The target is the large ribosomal subunit protein uL6, and the binder is a nanobody. The site combines a target strand, its flanking loops and a neighbouring helix.

Target sequence: MSRIGKKPIAIPEGVDVKLDGTVLTVKGPKGTLTRTLHEEVIVKVEGNEINVERPSDHKLHRALHGTTRSIIANMVEGVTNGFSKTLELVGVGYRATKSGSNLTLNVGYSHPVEITPEQGIEFEVPAQTQIIVKGIDKERVGQIASEIRAVRRPEPYKGKGIRYQGERVRRKEGKTGKK

Starting nanobody: QVQLVESGGGLVQAGDSLRLSCAASGRTDSTYQMGWFRQALGKEREFVAVINLSTGKTYYTDSVKGRFTISRDNAKNTVYLQMNSLKPEDTAVYYCARRNSRLQLKTGVEHLFNYWGQGTQVTVSS

Computed backbone of the complex, before any changes:
């Protein structure tokens, strides 16, 4: 049957899944996530698997099927292993430090920028030039990481600022060669 | 688009109290921070206070702790700054500001706030 589409999502040991109408709750070692799913997508929790089915092959139902499967897979992964995003600070004197759970950034302003983590988000500072944003909700981890980067976006000349690990920063050359 | 309108500024004597209001209009979300900044003549704009609109948590610059209180009325989309025991050095244009970010600041950095009011003058005579 083509309406099942993709492989089932495995429920790892230590993960509990409850579906109450359209409300899916996923509980695992790292925490609990709850999400209201789209009513036109059929979600079945069977044994140690979650199956996502669509009621038709209509374009809308195919899109909802893919999105819903991704949401559920991310919920299971998040409560099991968690998600993280790594940021790097570039520039002389740019540094991050941690005080308790709070993050302090020295990134060229006249005073430090102090940040309190939201519930479900944790910061690690393994080096003064590196920040790891951790949490069980993939979208929240990504959003917080993007907002920390926005505190001091990389500038185009020397690349000074906060960037994602592995991010290629577009750089302007100095003066164009005179020929 | 969010618009911010400050009110409540004026001329007072040292030791007096004054209450500033900031009404927000347009689309607003409950996860934002609002705050107050001030700018004295010839000086850079400085952070005064910030409140998380969802949790009610507040943070203040050291020079106003114990004298100023920031508060909110989410039903009216309004924040207040109660200023007690005013000093001549509190004389400034006071600006209301709002940010649309999940990142929770304990201090204010001017460019991290997306929306600004036009300011209200507070003058404290000795």
């Amino acid at each position: 049957m083509s309406r099942i589409g993709k492989k089932p999502i495995a429920i790892p040991e230590g993960v509990d899944v409850k579906l109450d109408g359209t409300v899916l709750t996923v509980k695992g070692p790292k925490g609990t996530l709850t999400r209201t799913l789209h009513e036109e997508v059929i979600v079945k929790v069977e044994g140690n698997e979650i199956n996502v089915e669509r009621p038709s092959d209509h374009k809308l139902h195919r899109a909802l099927h893919g999105t819903t499967r991704s949401i559920i897979a991310n919920m299971v992964e998040g409560v099991t292993n968690g998600f993280s995003k790594t940021l790097e600070l570039v520039g002389v004197g740019y540094r991050a430090t941690k005080s308790g759970s709070n993050l302090t950034l020295n990134v060229g302003y006249s005073h430090p920028v102090e940040i309190t983590p939201e519930q479900g988000i944790e910061f690690e500072v393994p080096a003064q030039t590196q920040i790891i944003v951790k949490g069980i909700d993939k979208e929240r981890v990504g959003q917080i990481a993007s907002e920390i980067r926005a505190v001091r976006r990389p500038e185009p000349y020397k690349g000074k600022g906060i960037r994602y690990q592995g991010e290629r920063v577009r750089r302007k050359e100095g003066k164009t060669g005179k020929k | 688009q969010v618009q911010l309108v400050e009110s409540g500024g004026g001329l007072v004597q040292a030791g007096d109290s004054l209450r500033l209001s900031c009404a927000a209009s347009g689309r607003t979300d409950s996860t934002y921070q609002m705050g107050w900044f001030r700018q004295a003549l010839g000086k850079e704009r400085e952070f005064v206070a910030v409140i998380n609109l969802s949790t009610g948590k507040t943070y203040y610059t050291d020079s106003v702790k114990g004298r100023f209180t920031i508060s909110r009325d989410n039903a009216k989309n309004t924040v207040y700054l109660q200023m007690n025991s005013l000093k001549p050095e509190d004389t400034a244009v006071y600006y209301c500001a709002r940010r649309n970010s999940r990142l929770q600041l304990k201090t204010g950095v001017e460019h991290l706030f997306n929306y600004w009011g036009q300011g209200t003058q507070v003058t404290v005579s000795s």

Numbering runs sequentially along each chain, not by an antibody scheme. All structures and binding effects here are computed rather than measured.

At the start, the binder's CDR3 loop forms backbone hydrogen bonds with target Glu114 and Thr116, while binder Leu103 lies between strand and helix. Each step edits the template, meaning the best design so far. Edited residues always belong to the binder.

Problem: Summarise the predicted binding consequence of Leu103→Ile with Thr107→Ser, both in CDR3.

Solution: Essentially unaltered binding, so the template stays. Ile103 keeps leucine's packing on target Ile115, Ile144 and Glu147 but misses Ile148. Ser107, like threonine, only grazes the strand. These conservative edits appear tolerated.

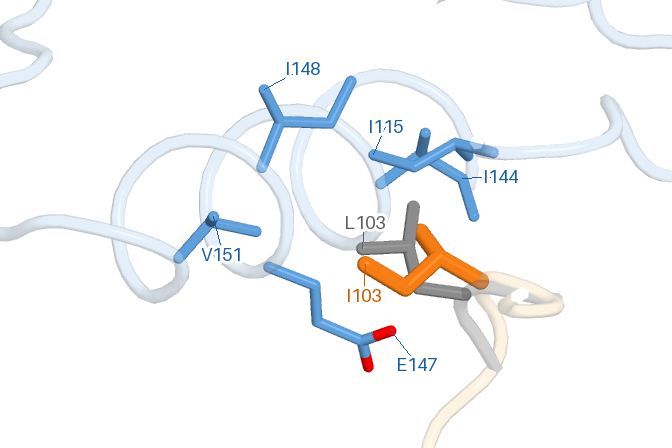
Leu103→Ile beside target Ile115, Ile144, Glu147 and Ile148, with the old side chain gray, the new one orange and target residues blue. These views use one predicted model apiece and draw its polar contacts as dashes; a bond that most other predictions lack is treated as absent in the text.

Problem: True or false: Leu103→Phe with Leu105→His changes predicted binding very little.

Solution: False; it deteriorates sharply, and the template stays. No reliable pose emerges. Phenylalanine may be too bulky for leucine's hydrophobic niche, though histidine, replacing a residue that only brushes the target strand, could also contribute.

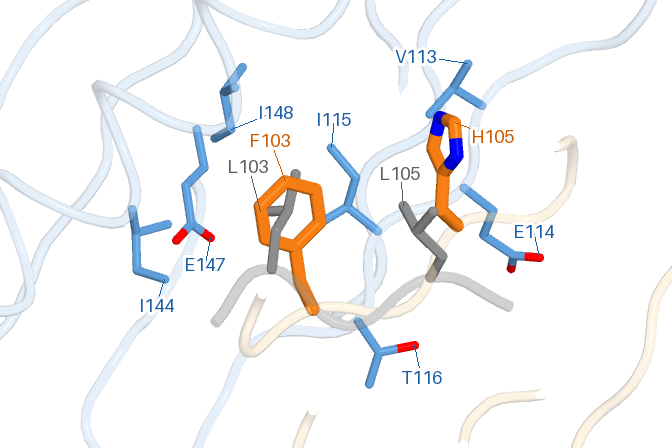
Leu103→Phe and Leu105→His near target Val113, Ile115, Ile144 and Ile148.

Problem: Is the variant with CDR3 edits Arg102→Tyr and Lys106→Leu predicted to bind more strongly?

Solution: Yes, and it becomes the template. Tyr102 keeps the backbone hydrogen bond to target Glu147 and adds packing on Arg140, Gln143 and Ile144. Leu106 keeps its backbone pairing and packing with target Glu114 and also reaches Thr116. Either added contact surface could explain the gain.

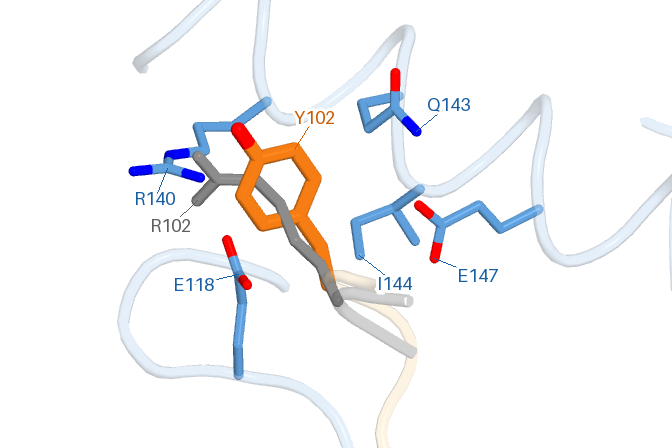
Arg102→Tyr beside target Arg140, Gln143, Ile144 and Glu147.

Problem: Comment on whether Tyr102→Val, Gln104→His and Leu105→Arg together favour or disfavour predicted binding.

Solution: They strongly disfavour it and are dropped. The variant cannot be placed reliably. Valine lacks tyrosine's reach along the helix, histidine replaces a residue that pairs with and packs on target Thr116, and arginine brings charge near target Val113 and Ile115. Any of these could matter.

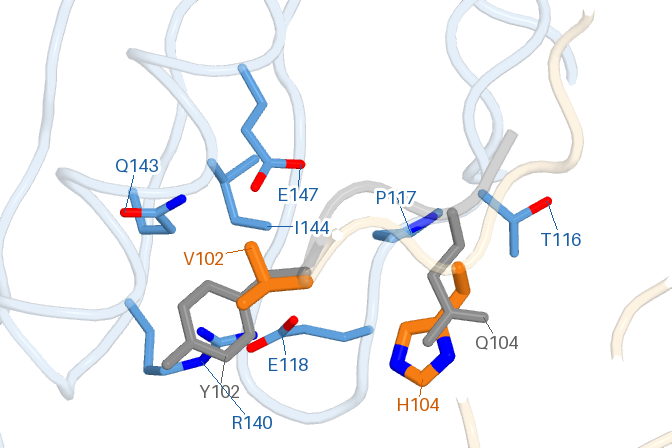
Tyr102→Val and Gln104→His near target Thr116, Arg140, Gln143 and Ile144.

Problem: True or false: relative to the template, Tyr102→Thr with Gly108→Leu would favour predicted binding.

Solution: False; it would disfavour binding, so the template stays. The pose is uncertain. Threonine probably cannot cover the helix as tyrosine does. Gly108, whose backbone hydrogen-bonds to target His111, may also occupy a stretch of CDR3 with little room for a side chain.

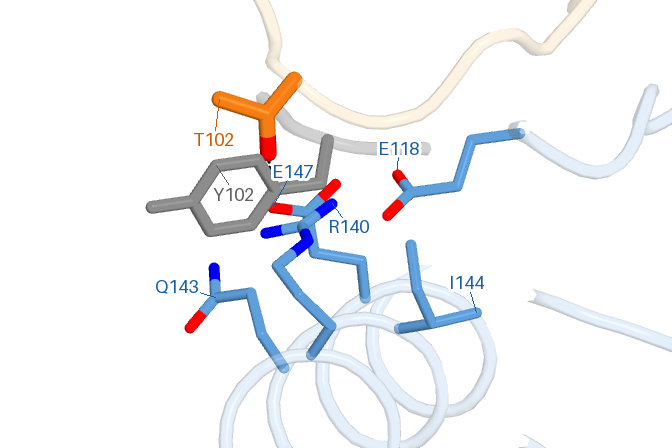
Tyr102→Thr near target Arg140, Gln143 and Ile144.

Problem: Summarise the predicted effect of the CDR3 edits Leu105→Ser, Leu106→His and Leu112→Tyr.

Solution: Greatly reduced binding; none is kept. Without a dependable pose, the cause is open. Template Leu106 packs on target Glu114 and Thr116, and Leu112 on target Ala150 and Val151. More polar replacements may pack less well, and tyrosine could crowd the helix.

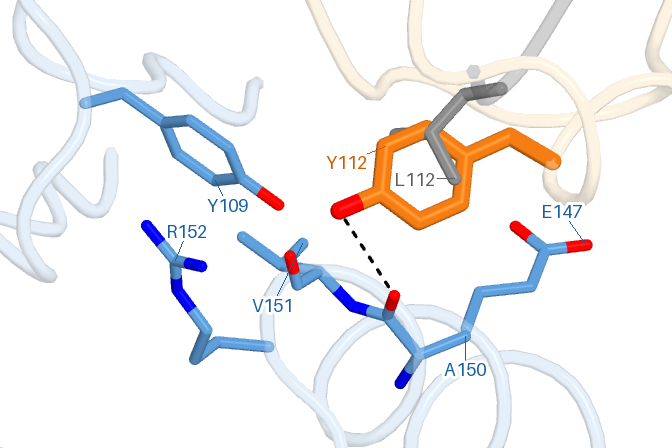
Leu112→Tyr near target Tyr109, Ala150 and Val151.

Problem: True or false: Leu105→Ile with Leu106→Phe changes predicted binding very little.

Solution: False; it improves, and both edits enter the template. Ile105 packs on target Val113, which leucine hardly reached, and its branched side chain may suit strand geometry. Phe106 keeps the backbone pairing with target Glu114 but loses leucine's packing, so its own contacts do not explain the gain. Elsewhere, binder Lys57 forms a salt bridge with target Glu114, and binder Phe47 and Tyr59 engage target His111.

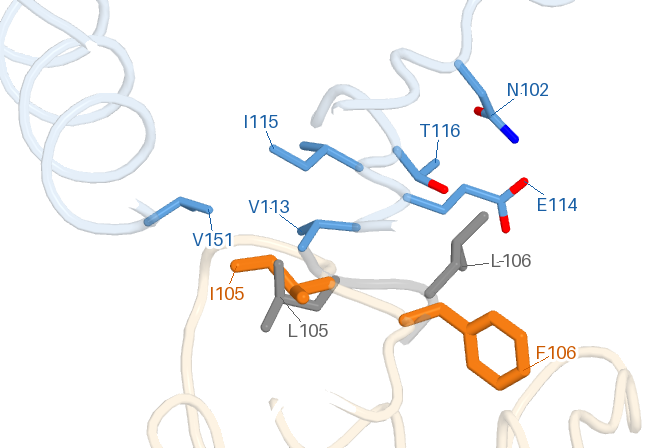
Leu105→Ile and Leu106→Phe beside target Val113, Glu114, Ile115 and Thr116.

Problem: Is the variant with Leu103→Ile and Phe106→Leu predicted to bind more strongly?

Solution: No, it appears to bind more weakly, and the template stays. Ile103 loses packing on target Ile144, while Leu106 preserves the backbone pairing. Binder Phe47 loses its packing on target His111, and binder Tyr59 its hydrogen bond there. Since Ile103 was tolerated earlier, removing phenylalanine is the likelier cause.

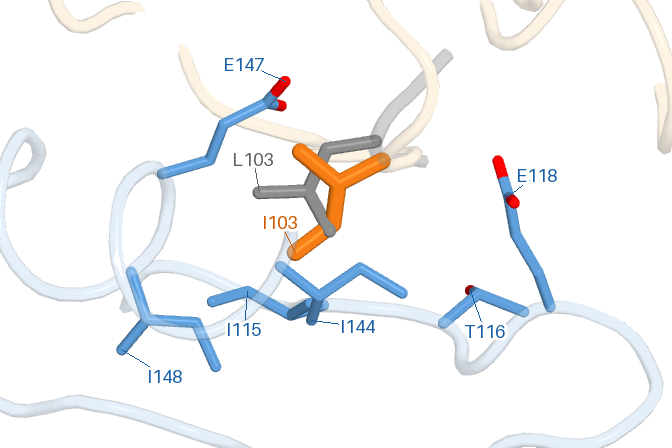
Leu103→Ile beside target Ile115, Ile144, Glu147 and Ile148.

Problem: Comment on how Leu103→Asn with Ile105→Arg affects predicted binding.

Solution: It strongly disfavours binding and is set aside. No trustworthy pose results. The template residues rest against target Val113, Ile115, Ile144 and Ile148, a greasy surface where an amide or a charge would probably shed water without finding a partner.

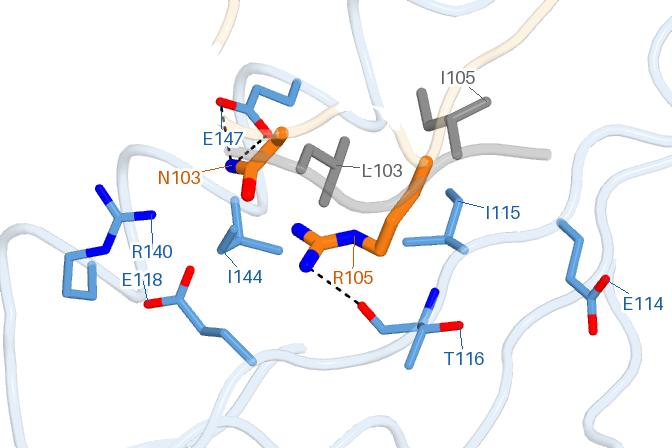
Leu103→Asn and Ile105→Arg near target Ile115, Ile144 and Glu147.

Problem: True or false: Lys57→Tyr in CDR2, with Phe106→Trp, would favour predicted binding.

Solution: False; it would markedly disfavour binding, so the template stays. Tyr57 cannot make lysine's salt bridge and only skims target Glu114. Trp106 packs on that glutamate but loses the backbone pairing, and binder Tyr59 leaves target His111. The new packing seems a poor substitute for these polar links.

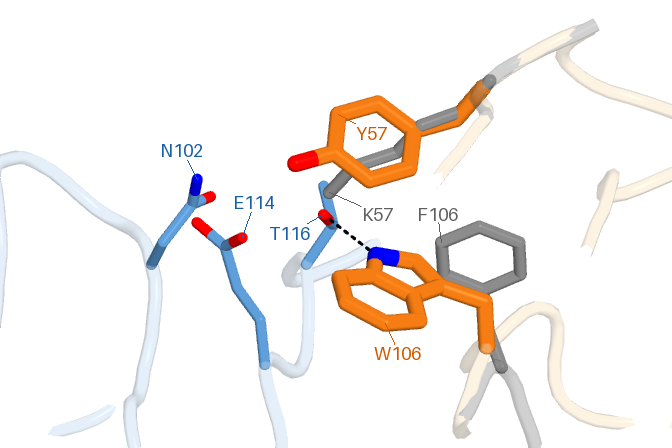
Lys57→Tyr and Phe106→Trp near target Glu114 and Thr116, with the old binder laid onto the new pose.

Problem: Summarise the predicted binding consequence of Gln104→Ser with Thr107→Leu.

Solution: Much weaker binding; neither edit is kept. Ser104 loses glutamine's backbone pairing and packing with target Thr116. Leu107 still packs on target Val113 but, lacking a hydroxyl, loses the hydrogen bond to the target Pro112 backbone. Binder Phe106 also unpairs from target Glu114, suggesting that the loop is peeling off the strand.

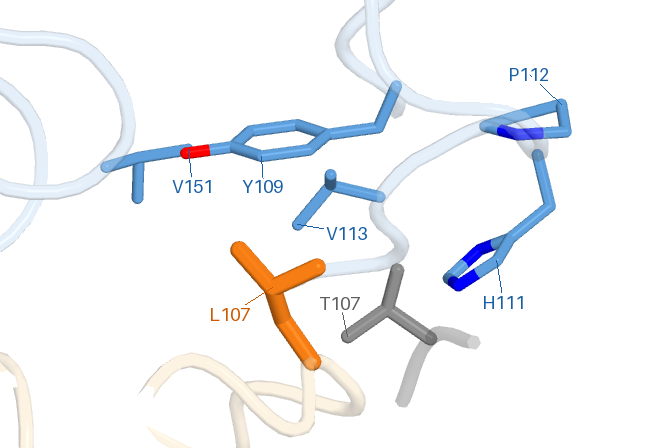
Thr107→Leu beside target His111, Pro112 and Val113.

Problem: True or false: Leu103→Ile, Phe106→Leu and Thr107→Ser together change predicted binding very little.

Solution: False; it deteriorates, and the template stays. Ile103 misses target Ile148, Ser107 loses the hydrogen bond to target Pro112, and binder Tyr59 loses its own to target His111. Leu106 still pairs with the strand. The result resembles the earlier step without Ser107, again casting suspicion on Phe106→Leu.

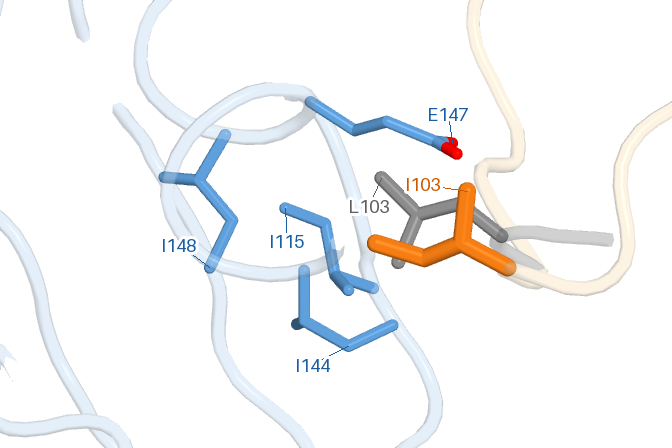
Leu103→Ile beside target Ile115, Ile144, Glu147 and Ile148.

Problem: Is the variant with Tyr102→Arg and Leu103→Ile predicted to bind more strongly?

Solution: Yes, and it becomes the template. By this stage Tyr102 merely brushes target Glu118, whereas Arg102 packs on target Arg140, despite their like charges. Ile103 trades target Ile115 and Ile148 for Gln143, keeping Ile144 and Glu147, while binder Ile105 picks up target Ile115. The best residue at 102 may depend on how the loop sits.

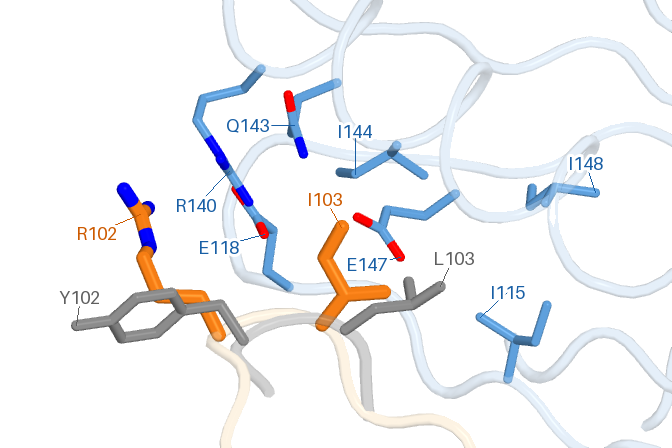
Tyr102→Arg and Leu103→Ile near target Glu118, Arg140, Gln143 and Ile144.

Problem: Comment on whether the CDR3 edits Ile103→Val, Thr107→Ser and Val109→Ala favour or disfavour predicted binding.

Solution: They favour it, and all enter the template. Val103 keeps target Ile144 and Glu147 but loses Gln143. Ser107 holds target Val113 without the hydrogen bond to Pro112, and Ala109 still packs on target Tyr109. Smaller side chains may let the loop settle closer: binder Ser101 and Ile105 gain contacts with target Glu147, although binder His111 loses its hydrogen bond to target Tyr109.

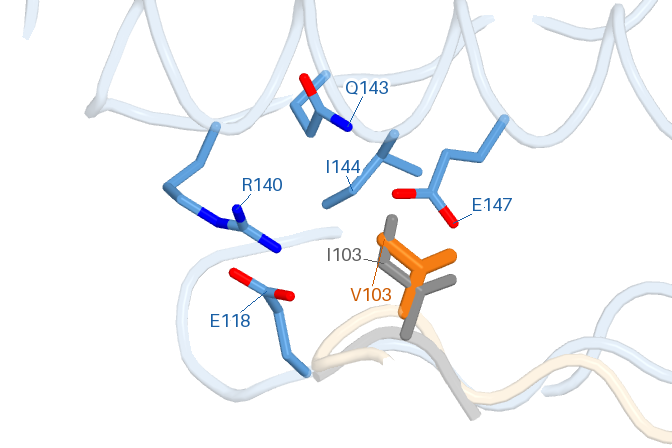
Ile103→Val near target Gln143, Ile144 and Glu147.

Problem: True or false: Thr31→Arg in CDR1, with Val103→Ile and Phe106→Leu, would favour predicted binding.

Solution: False; it would heavily disfavour binding, so the template stays. Thr31 has no lasting target contact, while Arg31 brings positive charge near target Arg140, probably adding repulsion. Ile103 keeps valine's partners. Leu106 loses phenylalanine's packing on target Glu114, and binder Tyr59 loses its hydrogen bond there.

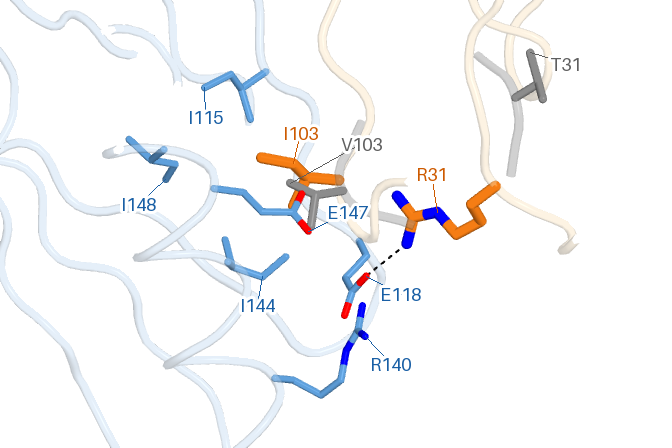
Thr31→Arg and Val103→Ile near target Arg140, Ile144 and Glu147.

Problem: Summarise the predicted effect of the CDR2 edits Lys57→Leu and Tyr59→Asn.

Solution: Severely reduced binding; both are dropped. The variant has no convincing pose. Leucine cannot form the salt bridge to target Glu114. Asparagine is probably too short to replace a tyrosine that packs on target His111 and Pro112 while hydrogen-bonding to Glu114.

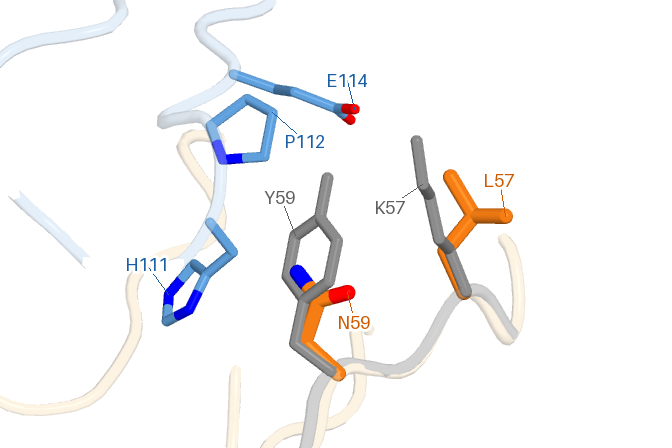
Lys57→Leu and Tyr59→Asn near target His111, Pro112 and Glu114, with the variant laid onto the earlier design's pose.

Problem: True or false: Phe106→Val with Ser107→Asp changes predicted binding very little.

Solution: False; it falls steeply, and the template stays. The pose is again unreliable. Valine removes the ring that packs on target Glu114, and aspartate puts a negative charge beside hydrophobic target Val113 and acidic Glu114. Either could unsettle the strand pairing.

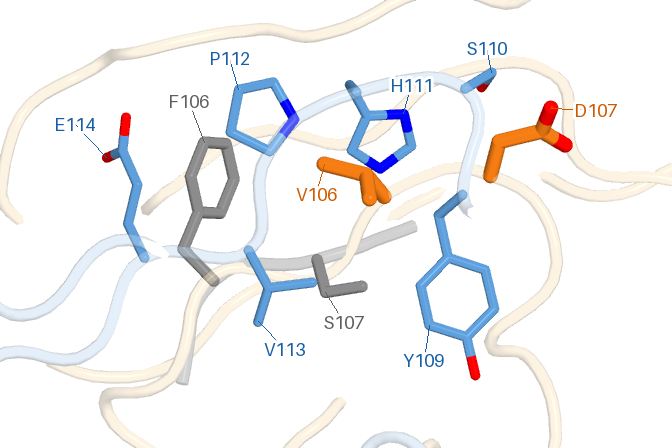
Phe106→Val and Ser107→Asp near target Pro112, Val113 and Glu114, with the variant laid onto the earlier design's pose.

The best design overall is the template produced by Ile103→Val, Thr107→Ser and Val109→Ala. Relative to the start, it carries Leu103→Val, Leu105→Ile, Lys106→Phe, Thr107→Ser and Val109→Ala. It is predicted to bind far better, with a confidently modelled interface.

Final nanobody: QVQLVESGGGLVQAGDSLRLSCAASGRTDSTYQMGWFRQALGKEREFVAVINLSTGKTYYTDSVKGRFTISRDNAKNTVYLQMNSLKPEDTAVYYCARRNSRVQIFSGAEHLFNYWGQGTQVTVSS

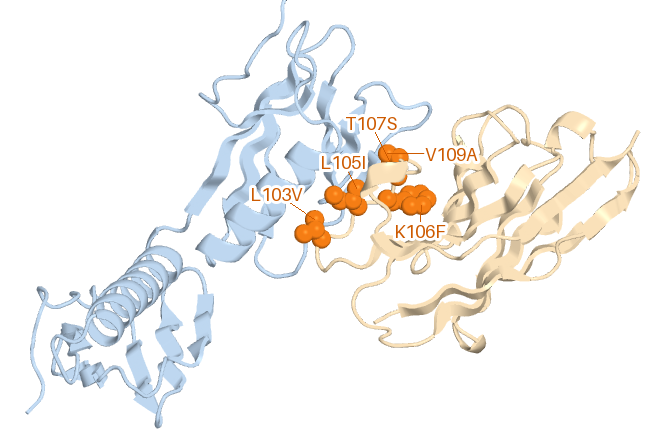
The whole final complex, with the target pale blue, the binder pale orange and side chains that differ from the start as orange spheres.

The predictions favour a binder whose Gln104 and Phe106 pair backbone to backbone with target Thr116 and Glu114. Beside them, they favour aliphatic residues between strand and helix: Val103 on target Ile144, and Ile105 on target Ile115 and Val151. Small residues at binder positions 107 to 109 suit target Val113, His111 and Tyr109.

Around this core, the target's acids take positive partners: binder Lys57 for Glu114, Arg99 for Glu147 and Arg102 for Glu118. Aromatic binder Phe47 and Tyr59 cover target His111.

Because edits come in groups, individual preferences remain inferences. The predictions argue against aromatic or polar residues at binder 103, polar or charged ones at 105, short ones at 102, and leucine or aspartate at 107. They also discourage further positive charge near target Arg140, and replacing binder Lys57, Tyr59, Gln104 or Phe106.